The binder covers a patch of the sporulation protein YqfC from an Oscillospiraceae bacterium, made of two stretches of strand and their adjoining loops. Isoleucines and tyrosines mix there with polar and acidic side chains.

Target: MKKRMGKRAVSARKSKKEQLSGLLDIPLDMVADVPHITMNDNRELSIENYKSIEVYEPVRICLRCKTYCIVITGNRLEINAITDEEILIHGDINSLSFL

Starting binder, an 84-residue minibinder: SMELPEEIIEASEEFFAAGSEDAEVGEELVEAGEEFVEEVGEDTQVMRQMRKLLETAKGKSARLVRIILEALLLLFERWREENQ

The two are predicted to dock like this:
């Protein structure tokens, strides 16, 4: 007589994050370490998984990431919102560079 | 006023020279920044940006507070250059 190992969600053997990683064949650490950049028109830029802000000027913002620095150039650049995970930049964006 | 900017600069230099991640020092710098912004009372873009960052720093993780303080110092240096 053997118990059938049912779908006991109490243990939460797999978190939702682990399940998605297995389905997409993507390591959990790689998803969390990679900067995610979203841009709306040339006026709004959202960057996730940055480390720090190295330059903050109206014509240039530099964000330090794990392996490179993201350099944003433009006019009237400003940080509109900032959290542990995301920075939202507004302004007239001219270029993005990865250094 | 010149006294307010000097006070903030001295506190920031002491914080970074000590290499400290001390949450108490970080909170003191945020409070000093709030007092500076209140006393200057300007409605310029730089001052609005400082005010926004200071509000964001309240009750946040030590990591976020440190990042915000670095951004605040960059804004403070810009304010000084514009008012010198």
């Amino acid at each position: 007589m053997k118990k059938r190992m049912g779908k006991r969600a109490v243990s939460a053997r797999k978190s939702k994050k682990e399940q998605l990683s297995g389905l997409l064949d993507i390591p959990l650490d790689m998803v969390a370490d990679v900067p995610h950049i979203t841009m709306n028109d040339n006026r709004e830029l959202s960057i996730e998984n940055y480390k720090s802000i190295e330059v903050y000027e109206p014509v240039r913002i530099c964000l330090r990431c794990k392996t490179y620095c993201i350099v944003i150039t433009g006019n009237r650049l400003e940080i509109n919102a900032i959290t542990d995970e995301e920075i939202l930049i507004h302004g007239d964006i001219n270029s993005l560079s990865f250094l | 006023s010149m006294e307010l900017p000097e006070e903030i600069i001295e506190a920031s230099e002491e914080f970074f020279a000590a290499g400290s991640e001390d949450a108490e020092v970080g909170e003191e710098l945020v409070e000093a920044g709030e007092e500076f912004v209140e006393e200057v009372g300007e409605d310029t873009q730089v001052m609005r940006q400082m005010r926004k960052l200071l509000e964001t720093a309240k009750g946040k993780s030590a990591r976020l507070v440190r990042i915000i303080l670095e951004a605040l110092l960059l804004l403070f240096e810009r304010w000084r250059e514009e008012n010198q």

All structures here are computed, as is every verdict on whether a change strengthens, weakens or maintains binding; nothing is measured. At the start, binder helix 4 runs across the target from Y50 to P58 and reaches I82 to D84, while helix 3 meets the target's E78, N80 and I82. Each round modifies the best design so far, called the parent.

Round 1 makes the change I67L in helix 4, where isoleucine touches the target's Y50, I53 and I82. The calculation is indifferent, and the parent stays. Leucine keeps only Y50, and binder S61 loses its hydrogen bond to target D84. The contacts do not explain why these losses cost so little.

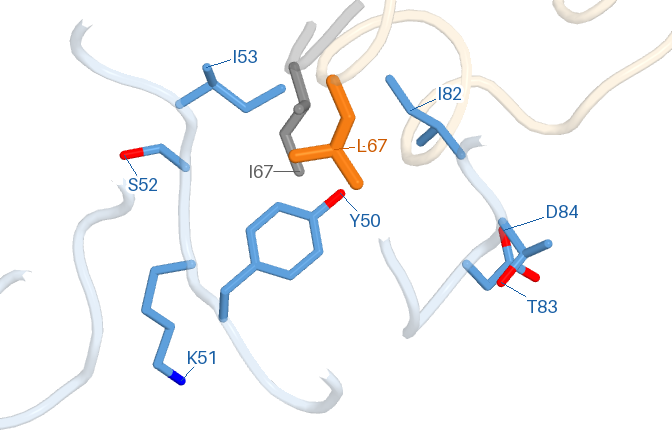
I67L near target Y50, I53 and I82, with the old side chain in gray, the new one in orange and target residues in blue. The close-ups each come from a single predicted structure, whose polar contacts are dashed; the discussion ignores those that don't recur across predictions.

Round 2 tries L74F, further along helix 4, where leucine lies against the target's I53, E54, V55 and Y56. The change is expected to help greatly, and this design becomes the parent. Phenylalanine covers E54, V55 and Y56, and binder K52 gains a hydrogen bond to the backbone of target N80. A broad, flat ring probably buries this strand surface better than leucine does.

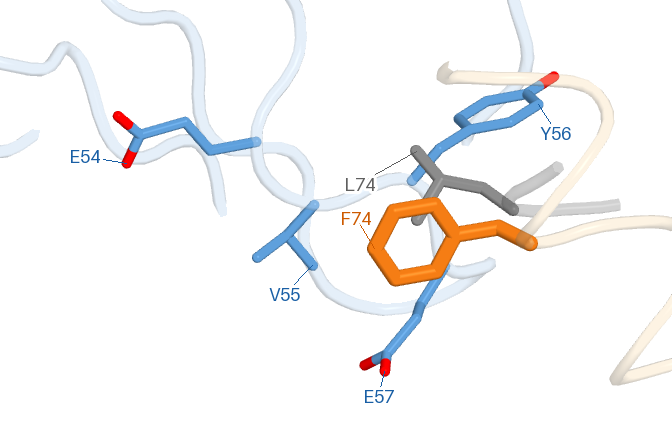
L74F beside target E54 to E57, with the old binder laid onto the new pose.

Round 3 combines L64S and E70D. Binder L64 rests on target I82, T83 and D84, while E70 touches target S52 and hydrogen-bonds to the backbone of I53. The calculation disfavors the pair. S64 forms hydrogen bonds with T83 and D84, and binder I67 picks up target I82, but D70 has no steady contact and binder K52 loses its backbone bond. Lost nonpolar burial at 64 or shorter reach at 70 could be responsible.

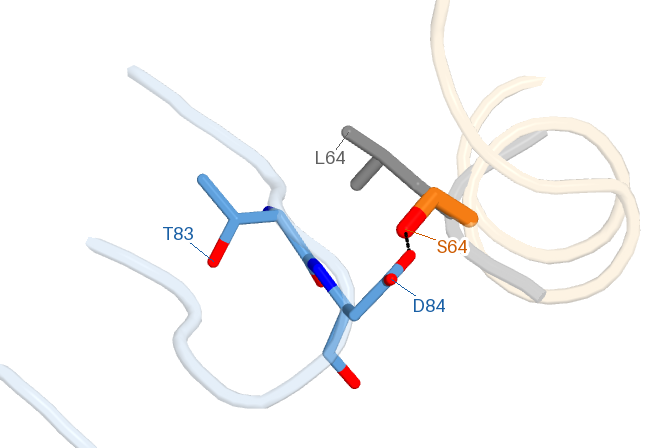
L64S beside target T83 and D84, with the old binder laid onto the new pose.

Round 4 returns to I67L, now in the F74 parent, where the isoleucine contacts target Y50 and I53. This time it is expected to hurt badly. Leucine again touches only Y50, and three hydrogen bonds disappear: binder K52 to the target's N80 backbone, and binder S61 and R63 to target D84. Perhaps this parent's pose depends more on isoleucine's shape. A change that is neutral in one design can be costly in a close relative.

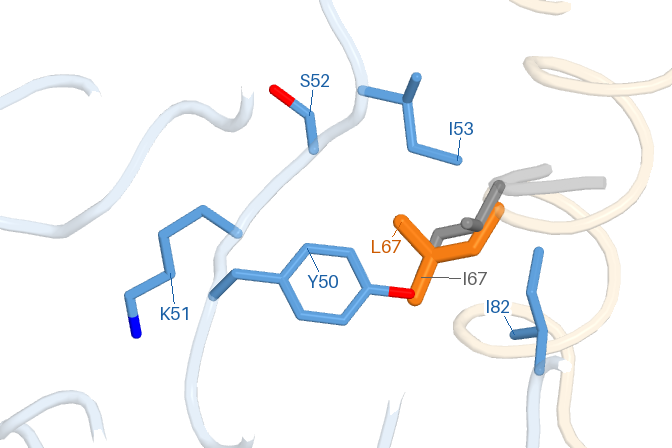
I67L near target Y50, I53 and I82.

Round 5 pairs P5A with E70Q. P5, in helix 1, has no steady target contact; E70 touches target S52 and bonds to the I53 backbone. The calculation favors this design, and both changes join the parent. A5 stays off the interface, Q70 keeps the backbone bond and also leans on I53, and binder L53 now reaches target I79. A neutral amide may suit the strand edge better than a carboxylate, while alanine may steady helix 1. Neither change can take sole credit.

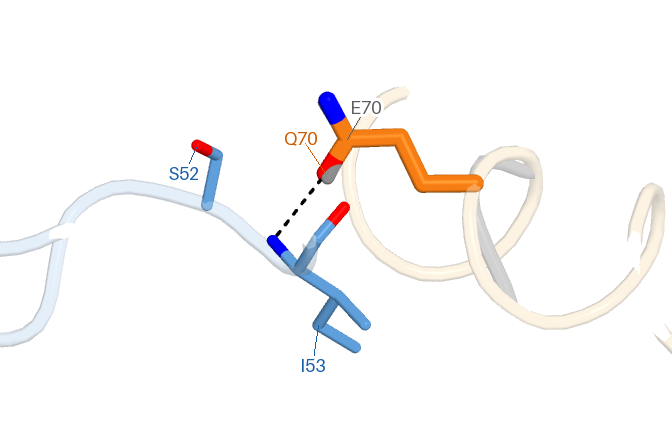
E70Q beside target S52 and I53.

Round 6 introduces F74I and R78K. The binder's ring covers target E54 to Y56, and its arginine meets target P58. Together the changes are expected to hurt severely. No reliable binding arrangement emerges, so there are no new contacts to read. Both side chains shrink and lose a flat group, which could loosen this end of helix 4.

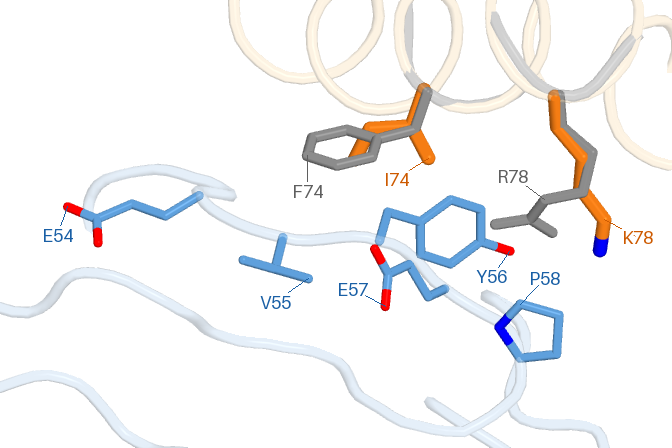
F74I and R78K near target E54 to P58, with the variant laid onto the earlier design's pose.

Round 7 tests F16L, at a helix 1 position with no steady target contact. It is expected to make little difference and is not kept. Leucine also stays off the target, and is presumably an adequate nonpolar substitute within the binder.

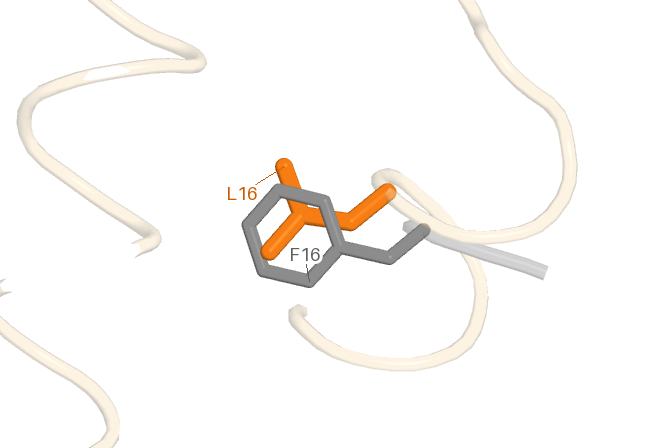
F16L, with no target residue close enough to draw.

In round 8, G26A replaces a helix 2 glycine that has no lasting contact with the target. The calculation rates it level with the parent, which stands. A26 makes no contact either. The backbone of binder L64 gains a hydrogen bond to target D84, without evident benefit.

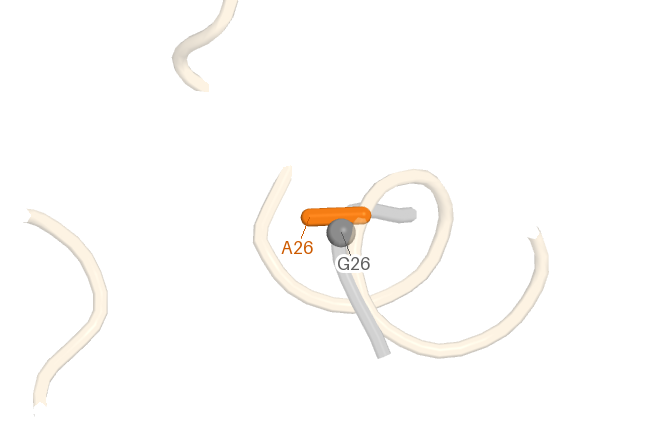
G26A, with no target residue near enough to show.

Round 9 makes L4M in helix 1, where the leucine is off the interface. Predicted binding is essentially unchanged, and the parent is retained. Methionine likewise has no steady target contact, which probably explains the tolerance.

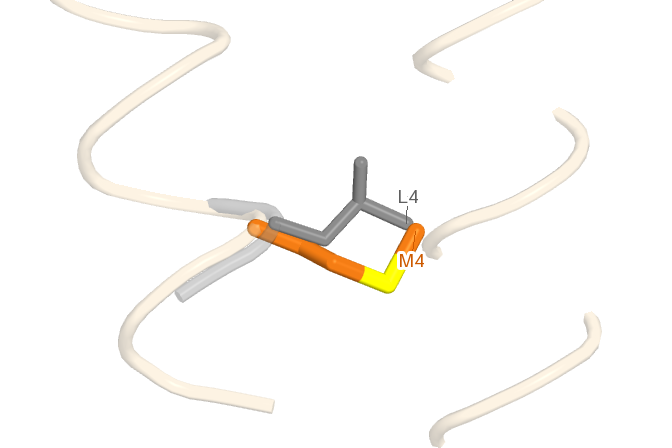
L4M, with no target residue within drawing range.

Round 10 brings L53K to helix 3, where the binder's leucine touches target I79. This is strongly disfavored by the calculation, which cannot place the binder with confidence. Lysine would put a charge against a nonpolar side chain, and the cost of stripping water from that charge is a likely reason.

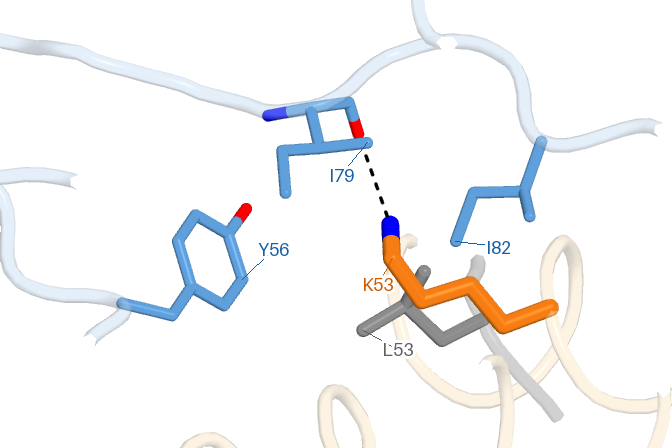
L53K near target Y56, I79 and I82.

Round 11 combines S61I and F74R. S61, in the loop before helix 4, hydrogen-bonds to target D84, and F74 lies over target E54 to Y56. The pair is expected to hurt a great deal, and the modelled complex becomes uncertain. Isoleucine lacks serine's hydroxyl, and arginine replaces a nonpolar ring with a flexible, charged chain. Either might do the damage, despite the acidic target residues near 74.

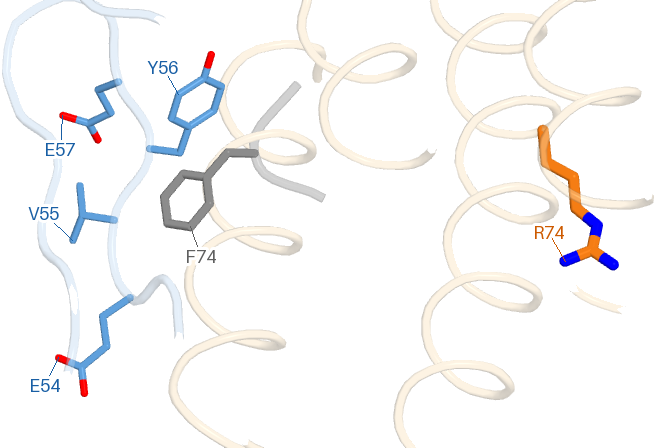
F74R near target E54 to E57, with the variant laid onto the earlier design's pose.

Round 12 alters the same positions with S61K and F74V, replacing the partners of target D84 and of E54 to Y56. The calculation heavily disfavors the result and finds no dependable pose. Lysine could in principle pair with D84, but may be too long for serine's place, and valine probably covers too little strand. Their effects cannot be separated.

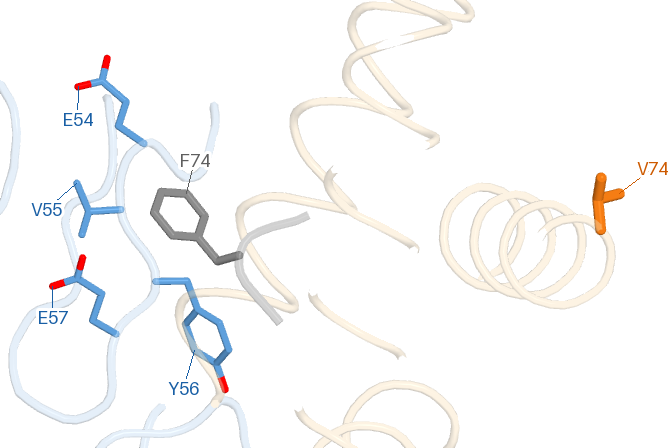
F74V near target E54 to E57, with the variant laid onto the earlier design's pose.

Round 13 tries L75F, at a binder leucine that rests against target Y56. A large loss of binding is predicted, with no trustworthy placement of the binder. The ring may crowd Y56 or the binder's own helices, so what suits position 74 need not suit its neighbor.

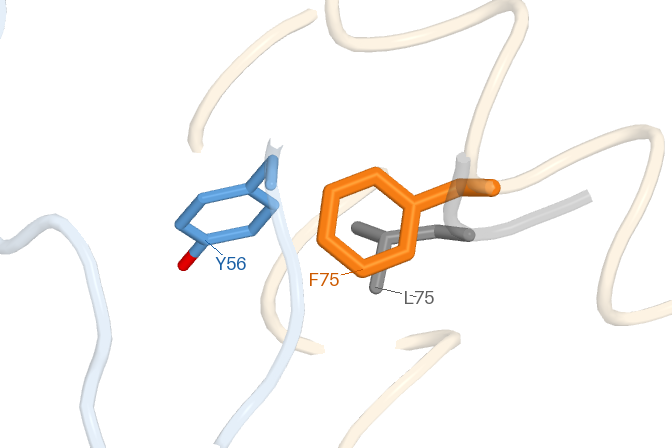
L75F beside target Y56.

Round 14 makes F74V and L75I, replacing two binder residues that both touch target Y56, with F74 also covering E54 and V55. The combination is expected to hurt sharply and leaves the pose unresolved. Both new side chains branch at the beta carbon, which tends to suit helices less well and may spoil the fit around Y56.

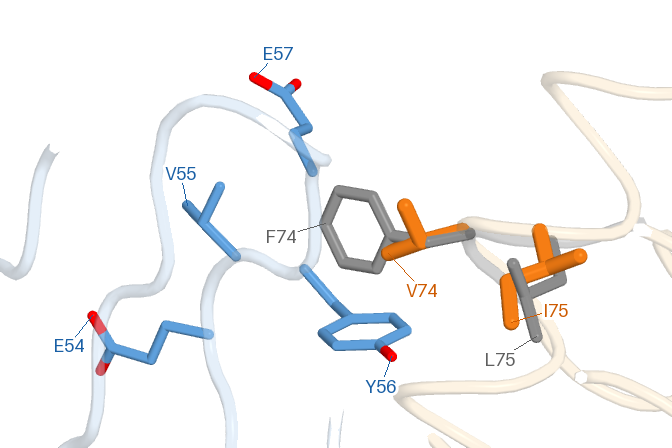
F74V and L75I near target E54 to E57, with the variant laid onto the earlier design's pose.

Round 15 couples Q70N with F74M. Glutamine holds target I53 by side-chain contact and a backbone hydrogen bond, while phenylalanine covers E54 to Y56. The design is disfavored by a wide margin. M74 reaches the same three residues, but N70 only grazes I53. Binder K52 trades its bond to the target's N80 backbone for a salt bridge with E78, and binder T56 meets target I82. Binder L53 and A71 lose target I79 and Y56, respectively. The shorter amide, the missing ring or both may shift the binder's seating.

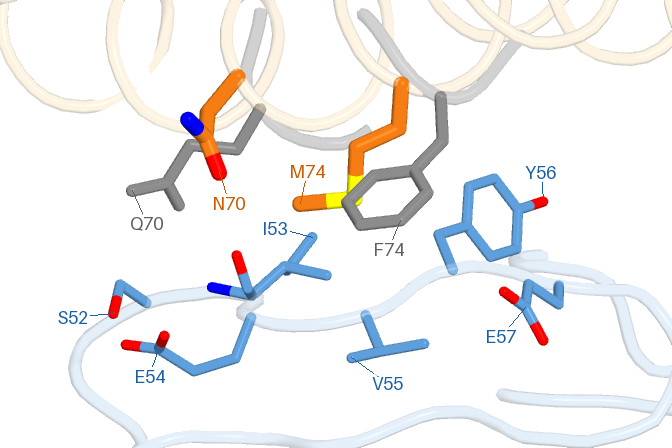
Q70N and F74M beside target S52 to E57.

Round 16 tests F74I by itself, replacing the ring that spans target E54 to Y56. It is expected to hurt greatly, and no convincing complex forms in the model. This change alone is thus enough for a loss like that of round 6, leaving R78K's own effect unknown. Since the starting leucine did support a pose, branching probably matters as well as size.

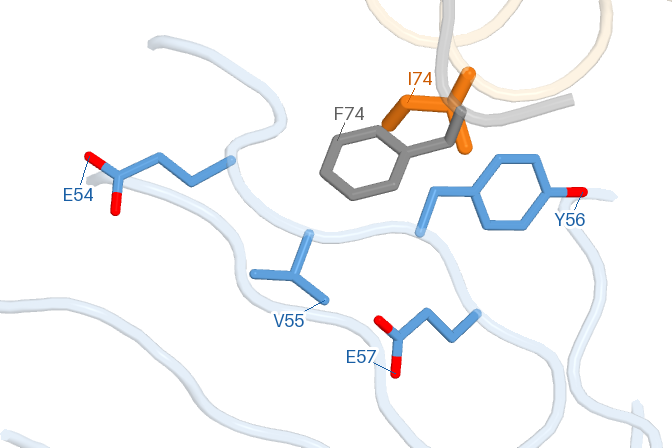
F74I beside target E54 to E57.

The best design overall comes from round 5 and carries P5A, E70Q and L74F. The calculation favors it strongly over the start and models its interface with confidence.

Final binder: SMELAEEIIEASEEFFAAGSEDAEVGEELVEAGEEFVEEVGEDTQVMRQMRKLLETAKGKSARLVRIILQALLFLFERWREENQ

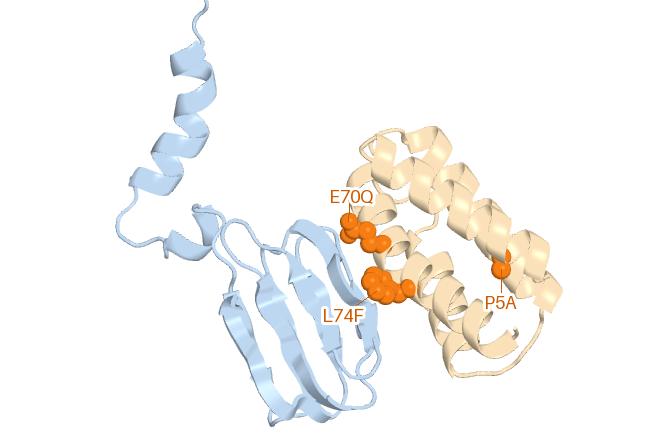
The whole final complex, with the target in pale blue, the binder in pale orange and side chains that differ from the start as orange spheres.

For this target, the predictions favor a nonpolar helix 4 face bordered by hydrogen bonds. The clearest preference is phenylalanine at binder position 74, over target E54 to Y56. Isoleucine is preferred at 67, against target Y50 and I53, and leucine at 75 and 53, against target Y56 and I79. Position 70 appears to want glutamine's reach to the target's I53 backbone, though it was never changed alone. In the final model, binder S61, R63 and L64 surround target D84, I68 meets target I82, and R78 meets target P58. From helix 3, Q45, Q49 and K52 hydrogen-bond to target E78, Y56 and N80, respectively.

The predictions argue against isoleucine at 74, leucine at 67 alongside F74, a ring at 75 and lysine at 53. Other replacements of F74, shorter side chains at 64 or 70, and replacements of S61 also fare poorly, but only combinations were tested. The single changes away from the interface, at 4, 16 and 26, leave predicted binding about where it was.